Nanobody design against a Corynebacterium transcriptional regulator

The target is a transcriptional regulator from Corynebacterium, or possibly one domain of it: MPFGLRKCYAIPGSLDELRGPFDGMILLPQSIHWAKKGGSTVDLSTPGGRSIAYGAALGEGTLEQVCAIVNRDHLLGDWVAIPKSIRMTALWESRFDELERTLTDQQCAYYASFPNEF

The starting binder is a nanobody (VHH): QVQLQESGGGLVQAGGSLTLSCAVSGLTVSTYDMGWFRQAPGKEREFVAAIYSKVDLIYYTDSVKGRFTISRDNAKNTVFLQMNSLKPEDTAVYYCAAGENLFFGSRRAIESVDYWGQGTQVTVSS

Folding the sequences together gives this model.
């Protein structure tokens, strides 16, 4: 089974747990943004900055990190643009009706069917 | 007894720099969330920056974007705020703050503070 189908992602029980700041600057730990040299500050007031921060948090973060970084309202607006794996997309879209659908029901059923034990 | 003692405030011209220090006793800066708040005359105390130890994050309010840097020295149990490119609107009393679980960058962050320092005045003249 490919690693992309076995990878587990931290997902909150409700989008209301996403209490990240609406704006401001955040320095991400290298554990979730390890491709970034020299540790740099990301601007959450811009779509580009949020794409970096949310992509890193959703892909690599602990549940506490996801909830601390991601803002609920921005996630809803940014969802399509955030870089994410198809597996992660399926897990979130199958759980949260508020997110814009980018996958078919068949894709969600398939990619979300693998265990997600985090 | 927990004590947070700020130092490094003063008068500086616009465009200048200051470093604030917060010497901490009675708790360990590496395990607490540590932050800086400020209060301008006639305004409510507001969040500036924090290190969130449990999630290993640093966050800054938008108004200090690119100009302020929070850091800590765990061996000295001290937290710092490096303030560059200071503007008259940065004039305030700056407070060191500690909490087991500081709220993240919200207007209600004050409610999550367990311990406050006594404050140090920063005055930026034009």
């Amino acid at each position: 089974m490919p690693f992309g189908l076995r990878k587990c992602y931290a997902i909150p029980g409700s989008l209301d747990e996403l209490r990240g700041p609406f704006d401001g600057m955040i320095l991400l730990p290298q554990s979730i943004h390890w491709a970034k040299k020299g540790g740099s500050t990301v601007d959450l007031s811009t779509p580009g900055g949020r794409s970096i921060a949310y992509g890193a948090a959703l892909g690599e973060g602990t549940l506490e990190q996801v909830c601390a970084i991601v803002n609920r309202d921005h996630l809803l607006g940014d969802w399509v643009a955030i870089p994410k794996s198809i597996r992660m997309t399926a897990l979130w879209e199958s759980r949260f009706d508020e997110l814009e659908r980018t996958l078919t029901d068949q894709q969600c059923a398939y990619y979300a069917s693998f265990p997600n034990e985090f | 007894q927990v004590q947070l003692q700020e130092s490094g405030g003063g008068l500086v011209q616009a465009g200048g720099s200051l470093t604030l220090s917060c010497a901490v006793s009675g708790l360990t800066v590496s395990t607490y969330d540590m932050g800086w708040f400020r209060q301008a005359p006639g305004k409510e105390r507001e969040f500036v920056a924090a290190i969130y130890s449990k999630v290993d994050l640093i966050y800054y309010t938008d108004s200090v974007k690119g100009r302020f840097t929070i850091s800590r020295d765990n061996a000295k149990n001290t937290v710092f705020l490096q303030m560059n490119s200071l503007k008259p609107e940065d004039t305030a009393v700056y407070y060191c703050a500690a909490g087991e679980n500081l709220f993240f960058g919200s207007r209600r962050a004050i409610e999550s503070v367990d311990y406050w320092g006594q404050g140090t005045q920063v005055t930026v003249s034009s």

The site comprises the target's R19–G24 loop, the M25–L27 strand and the loop after it, a helical patch from E64 to I69, and loop residues around D43. Numbering is sequential along each chain and follows no antibody scheme. All structures and binding changes here are computed, not measured, and reflect how a structure prediction model rates each variant's interface.

In the starting design, binder I58 in CDR2 and Y60 in the framework pair backbone to backbone with target L27 and M25. Binder V55 and L57 cover the helical patch, D56 rests on target P29, and Y59 lies against the R19–G24 loop, which CDR3 also reaches through F104. Framework K65 forms a salt bridge with target D43, while binder D62 sits close to that same negative charge. Each variant is compared with the parent sequence, the best design up to that point, and every edit is to the binder.

V55Q, in CDR2, makes predicted affinity much lower. The valine packs against target E64, Q65 and A68, and its backbone hydrogen-bonds to Q65. With glutamine the nanobody cannot be placed reliably, so there are no new contacts to read. A longer, polar side chain probably fits this helix surface less well than a compact, nonpolar one.

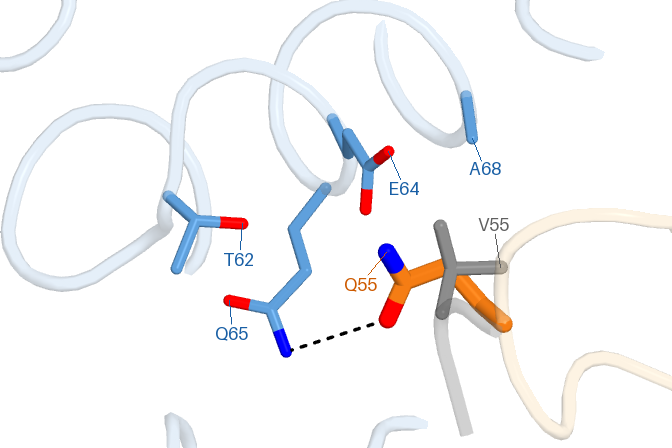
V55Q beside target T62, E64, Q65 and A68, with the old side chain in gray, the new one in orange and target residues in blue. In every panel, a dashed line is a polar contact in that particular model; the text goes by what most predictions agree on, which may be fewer bonds.

Y59N, also in CDR2, is predicted to destabilize the complex severely. The tyrosine lies on target P21 and G24 and hydrogen-bonds to the backbone of D23, whereas the variant has no dependable binding mode. Asparagine can form hydrogen bonds too, but it likely lacks the reach and the broad ring face that suit a proline neighbor.

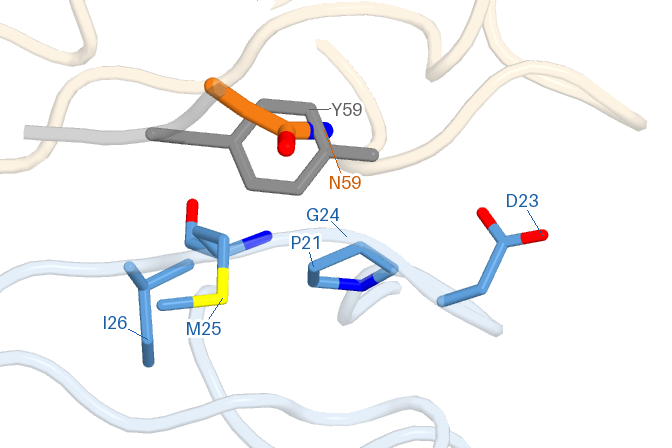
Y59N among target P21, D23, G24, M25 and I26.

With F104T in CDR3, predicted affinity is higher. Threonine keeps the phenylalanine's contacts with target P21 and A68 and adds a hydrogen bond to the backbone of R19. Elsewhere, binder L57 leaves target P29 and Y59 loses its bond to target D23. A small hydroxyl-bearing side chain that satisfies exposed loop backbone appears to outweigh those losses, and this variant becomes the parent sequence.

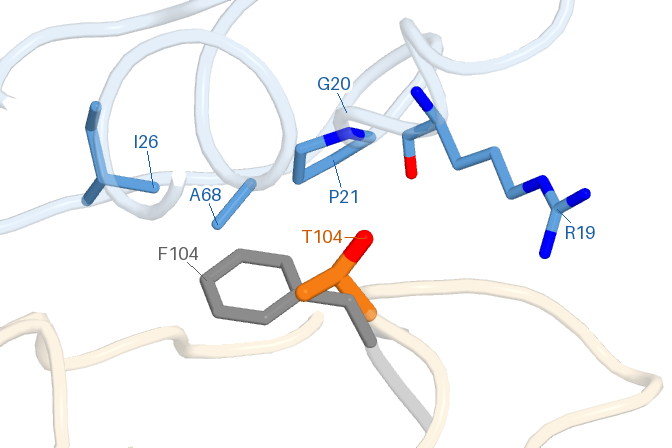
F104T with target R19, G20, P21, I26 and A68.

S106N, further along CDR3, leaves predicted affinity essentially unchanged. Neither serine nor asparagine holds a steady contact with the target here, so the amide seems to have no partner. Binder T104 loses its packing against target A68, and the edit is not kept.

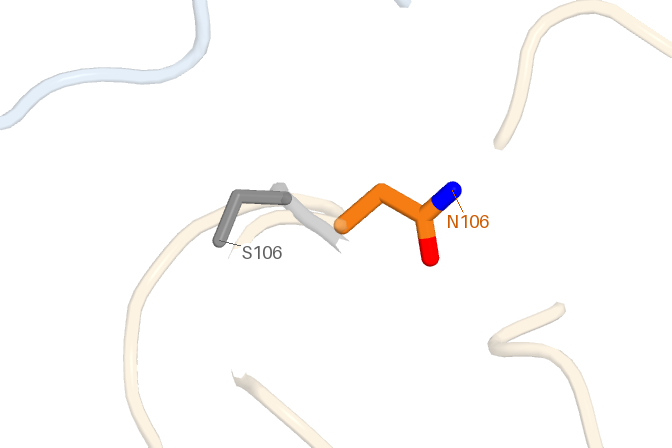
S106N, with no target residue near enough to be drawn.

I58E/A109G, spanning CDR2 and CDR3, gives a far lower predicted affinity. In the parent sequence, I58 packs against target L27 as well as pairing with its backbone, while A109 has no lasting contact. The variant's placement is too uncertain to interpret. A charge beside leucine or a more flexible CDR3 could be responsible, and this pair cannot separate the two.

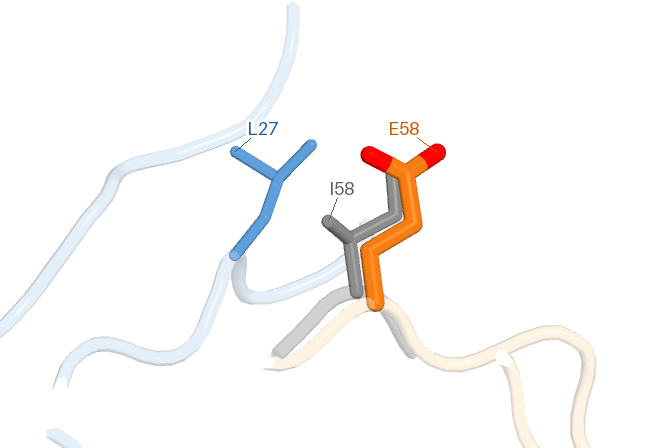
The I58E edit next to target L27.

Y59F/T104V is predicted to destabilize the complex strongly. Each edit removes a hydroxyl. F59 still touches target P21 and I26 but not G24, and V104 keeps P21 while losing A68 and the bond to the R19 backbone. Binder V55 and D56 also lose packing, and new contacts such as binder F103 on target R19 do not compensate. The hydroxyls may help seat the binder on the loop, though neither is tested alone.

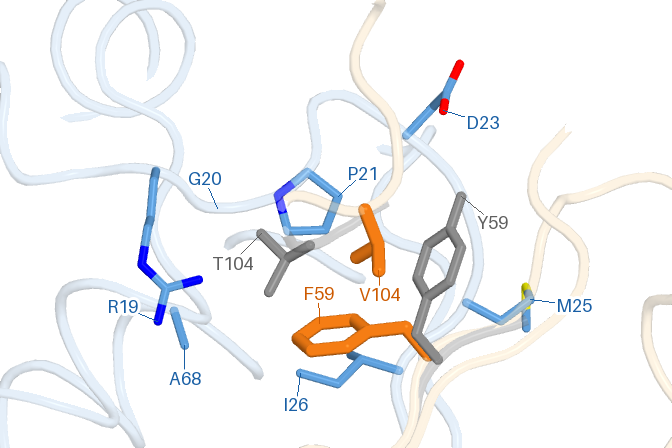
Y59F/T104V with nearby target residues, including R19, P21, D23, I26 and A68.

For I58M/T104I, predicted affinity is much lower. No reliable arrangement replaces the one in which I58 meets target L27 and T104 bonds to target R19. Isoleucine at 104 has no hydroxyl to offer, and methionine at 58 gives up the beta-branching that favors a strand. Either change could contribute.

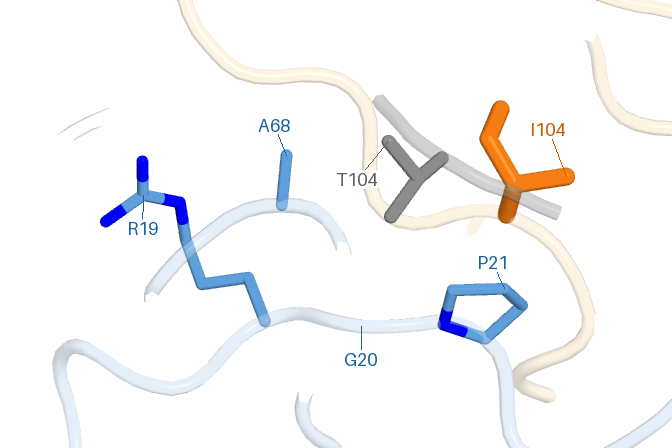
The T104I edit beside target R19, G20, P21 and A68.

The CDR2 pair D56M/Y59V is predicted to destabilize the complex greatly. The parent's D56 rests on target P29 and its Y59 spans P21, G24 and I26, but the variant's contacts cannot be assigned. Valine is probably too short to replace the ring, in line with Y59N, although the methionine may also play a part.

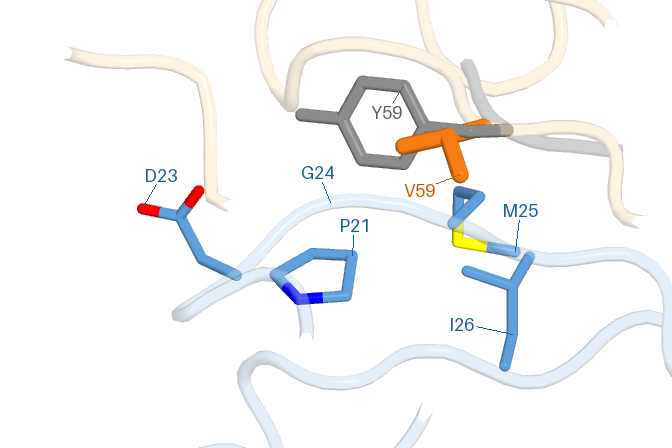
The Y59V edit with target P21, D23, G24, M25 and I26.

I58E on its own makes predicted affinity far lower, so the earlier loss does not require A109G. Glutamate retains both the backbone pairing and the packing with target L27. Elsewhere, binder V55 loses its bond to target Q65 and its contact with A68, and Y60 leaves target T41, while binder Y52 and L57 pick up target A68 and P29. A carboxylate plausibly suits the leucine poorly and shifts how the whole strand sits.

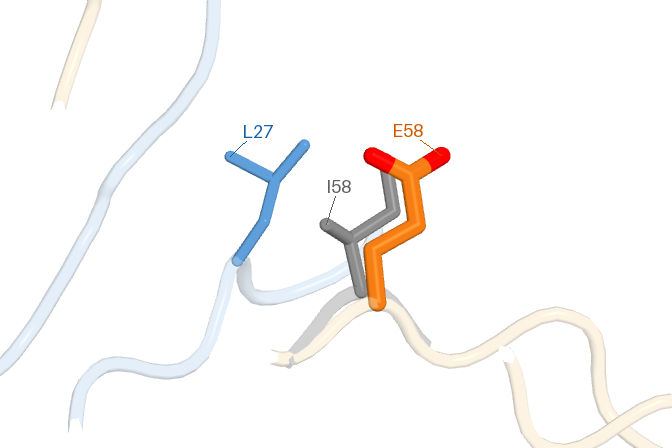
I58E alongside target L27.

D56F is predicted to destabilize the complex sharply. Aspartate sits against target P29, and with phenylalanine the model finds no trustworthy placement. Aromatic rings often pack well on proline, so that contact does not explain the result. The position may need something small or polar.

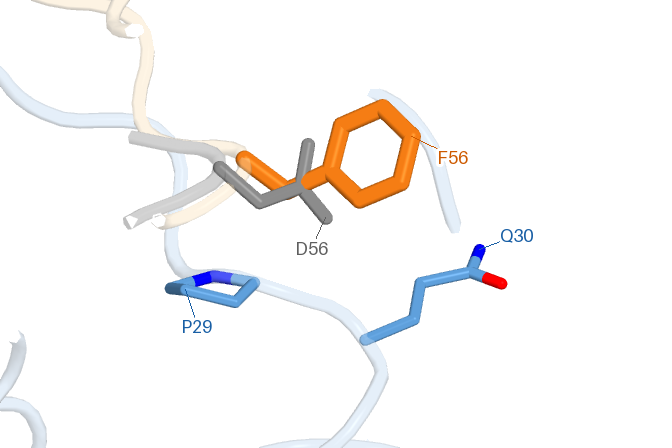
D56F laid onto the parent's pose, near target P29 and Q30.

Predicted affinity holds about level with I58V. Valine preserves the backbone pairing and side-chain contact with target L27. Set against glutamate, this suggests that a nonpolar, beta-branched residue matters more here than its exact size. The parent sequence keeps I58.

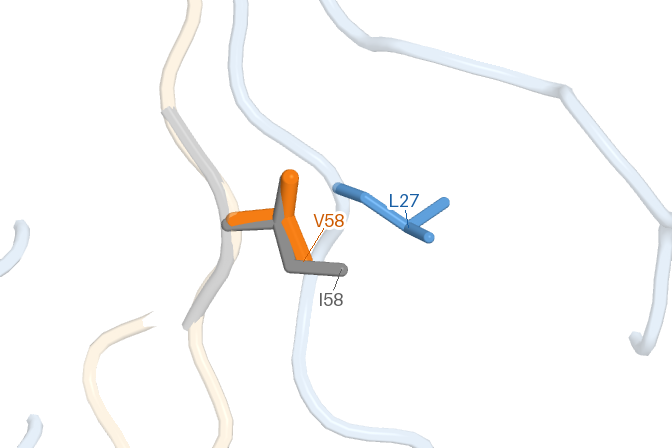
I58V against target L27.

F103I/G105D, in CDR3, is predicted to stabilize the complex. Position 103 has no steady target contact before or after. G105 only grazes target P21, whereas D105 forms a backbone-to-backbone hydrogen bond with target R19, and binder T104 gives up its packing on P21. Because the new bond uses the main chain, the gain may come from the shape of the loop more than from the charge. Neither edit is isolated, and both join F104T in the parent sequence.

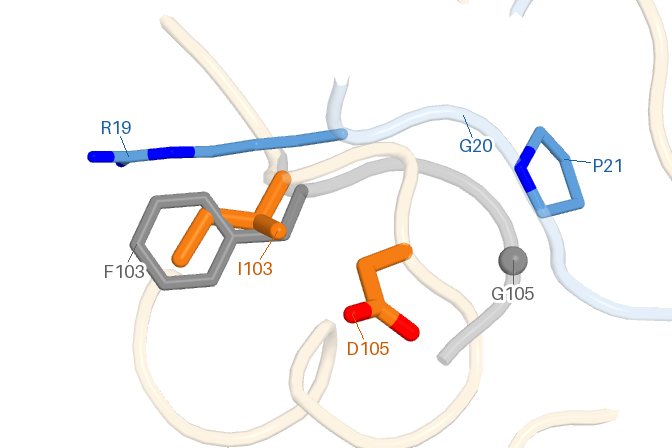
F103I/G105D near target R19, G20 and P21, with the old binder laid onto the new pose.

T104F restores the starting residue, and predicted affinity is lower. In this parent, threonine hydrogen-bonds to the backbone of target R19 and A68. Phenylalanine packs against P21, I26 and A68 but loses those bonds, and binder D105 loses its pairing with R19 too. Although binder L57 regains target P29 and Y59 its bond to target D23, polar anchoring seems worth more here than extra nonpolar surface. T104 stays.

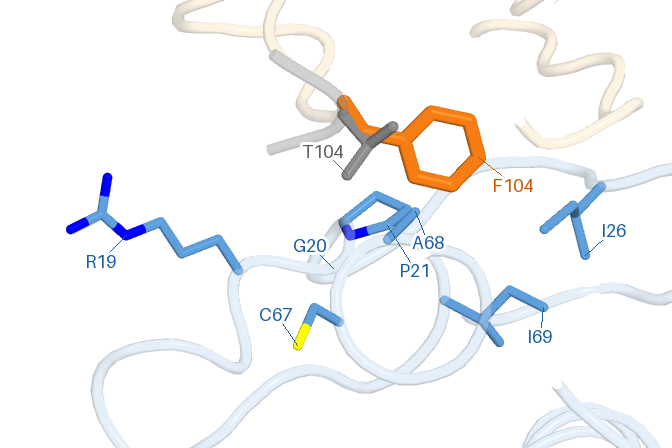
T104F among target residues including R19, P21, I26, A68 and I69.

With L57W in CDR2, predicted affinity is much lower. Leucine fits against target I26 and I69, where the strand meets the helix, and the tryptophan variant has no well-defined position on the target. The indole is probably too bulky for this hydrophobic spot.

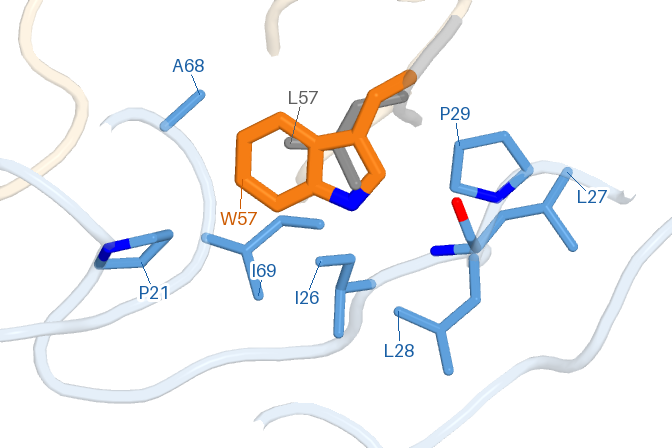
L57W with target P21, I26 through P29, A68 and I69.

S106N, now made on the parent carrying F103I/F104T/G105D, gives a higher predicted affinity. Serine just brushes target P21, F22 and D23. Asparagine hydrogen-bonds to the backbone of F22 and D23 and to the D23 side chain, and binder Y59 recovers its bond to the D23 backbone. The same edit is neutral without F103I/G105D, so that pair apparently brings position 106 within the amide's reach of the loop. The edit is kept.

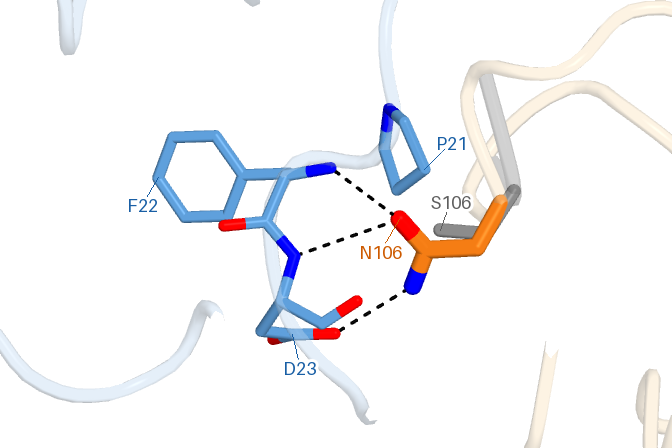
S106N beside target P21, F22 and D23.

The best design overall is F103I/F104T/G105D/S106N, with a confidently modelled interface and a predicted affinity far higher than the start's: QVQLQESGGGLVQAGGSLTLSCAVSGLTVSTYDMGWFRQAPGKEREFVAAIYSKVDLIYYTDSVKGRFTISRDNAKNTVFLQMNSLKPEDTAVYYCAAGENLITDNRRAIESVDYWGQGTQVTVSS

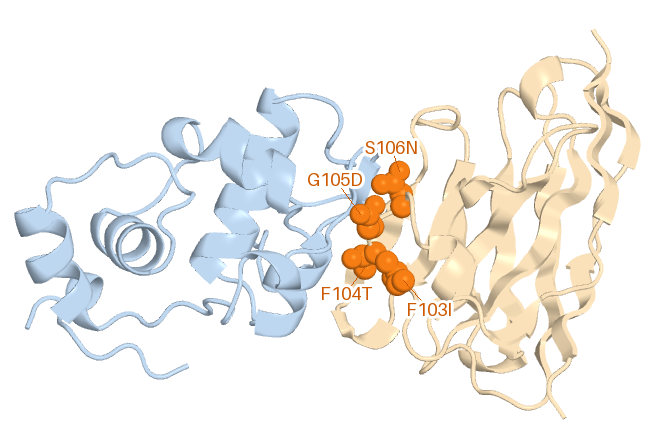
The whole final complex, with the target in pale blue, the binder in pale orange and the side chains of F103I/F104T/G105D/S106N as orange spheres.

The predictions favor a binder that pairs with the target's M25–L27 strand through the backbone at 58 and 60, with closely fitted side chains around it. That means compact V55 on the helix, D56 at target P29, leucine at 57 against target I26 and I69, isoleucine or valine at 58, and tyrosine at 59 over target P21 and G24. Framework K65 keeps its salt bridge to target D43, and D62 bonds to target G24 and S45 despite nearby negative charges, though neither position is tested.

In CDR3, the predictions favor small polar residues that hydrogen-bond to the backbone of the target's R19–D23 stretch: threonine at 104, aspartate at 105 (tested only with I103) and, with those in place, asparagine at 106. Binder R107 then rests on target F22. They disfavor glutamine at 55, bulky aromatics at 56 or 57, glutamate at 58, a short side chain at 59 and a purely nonpolar one at 104.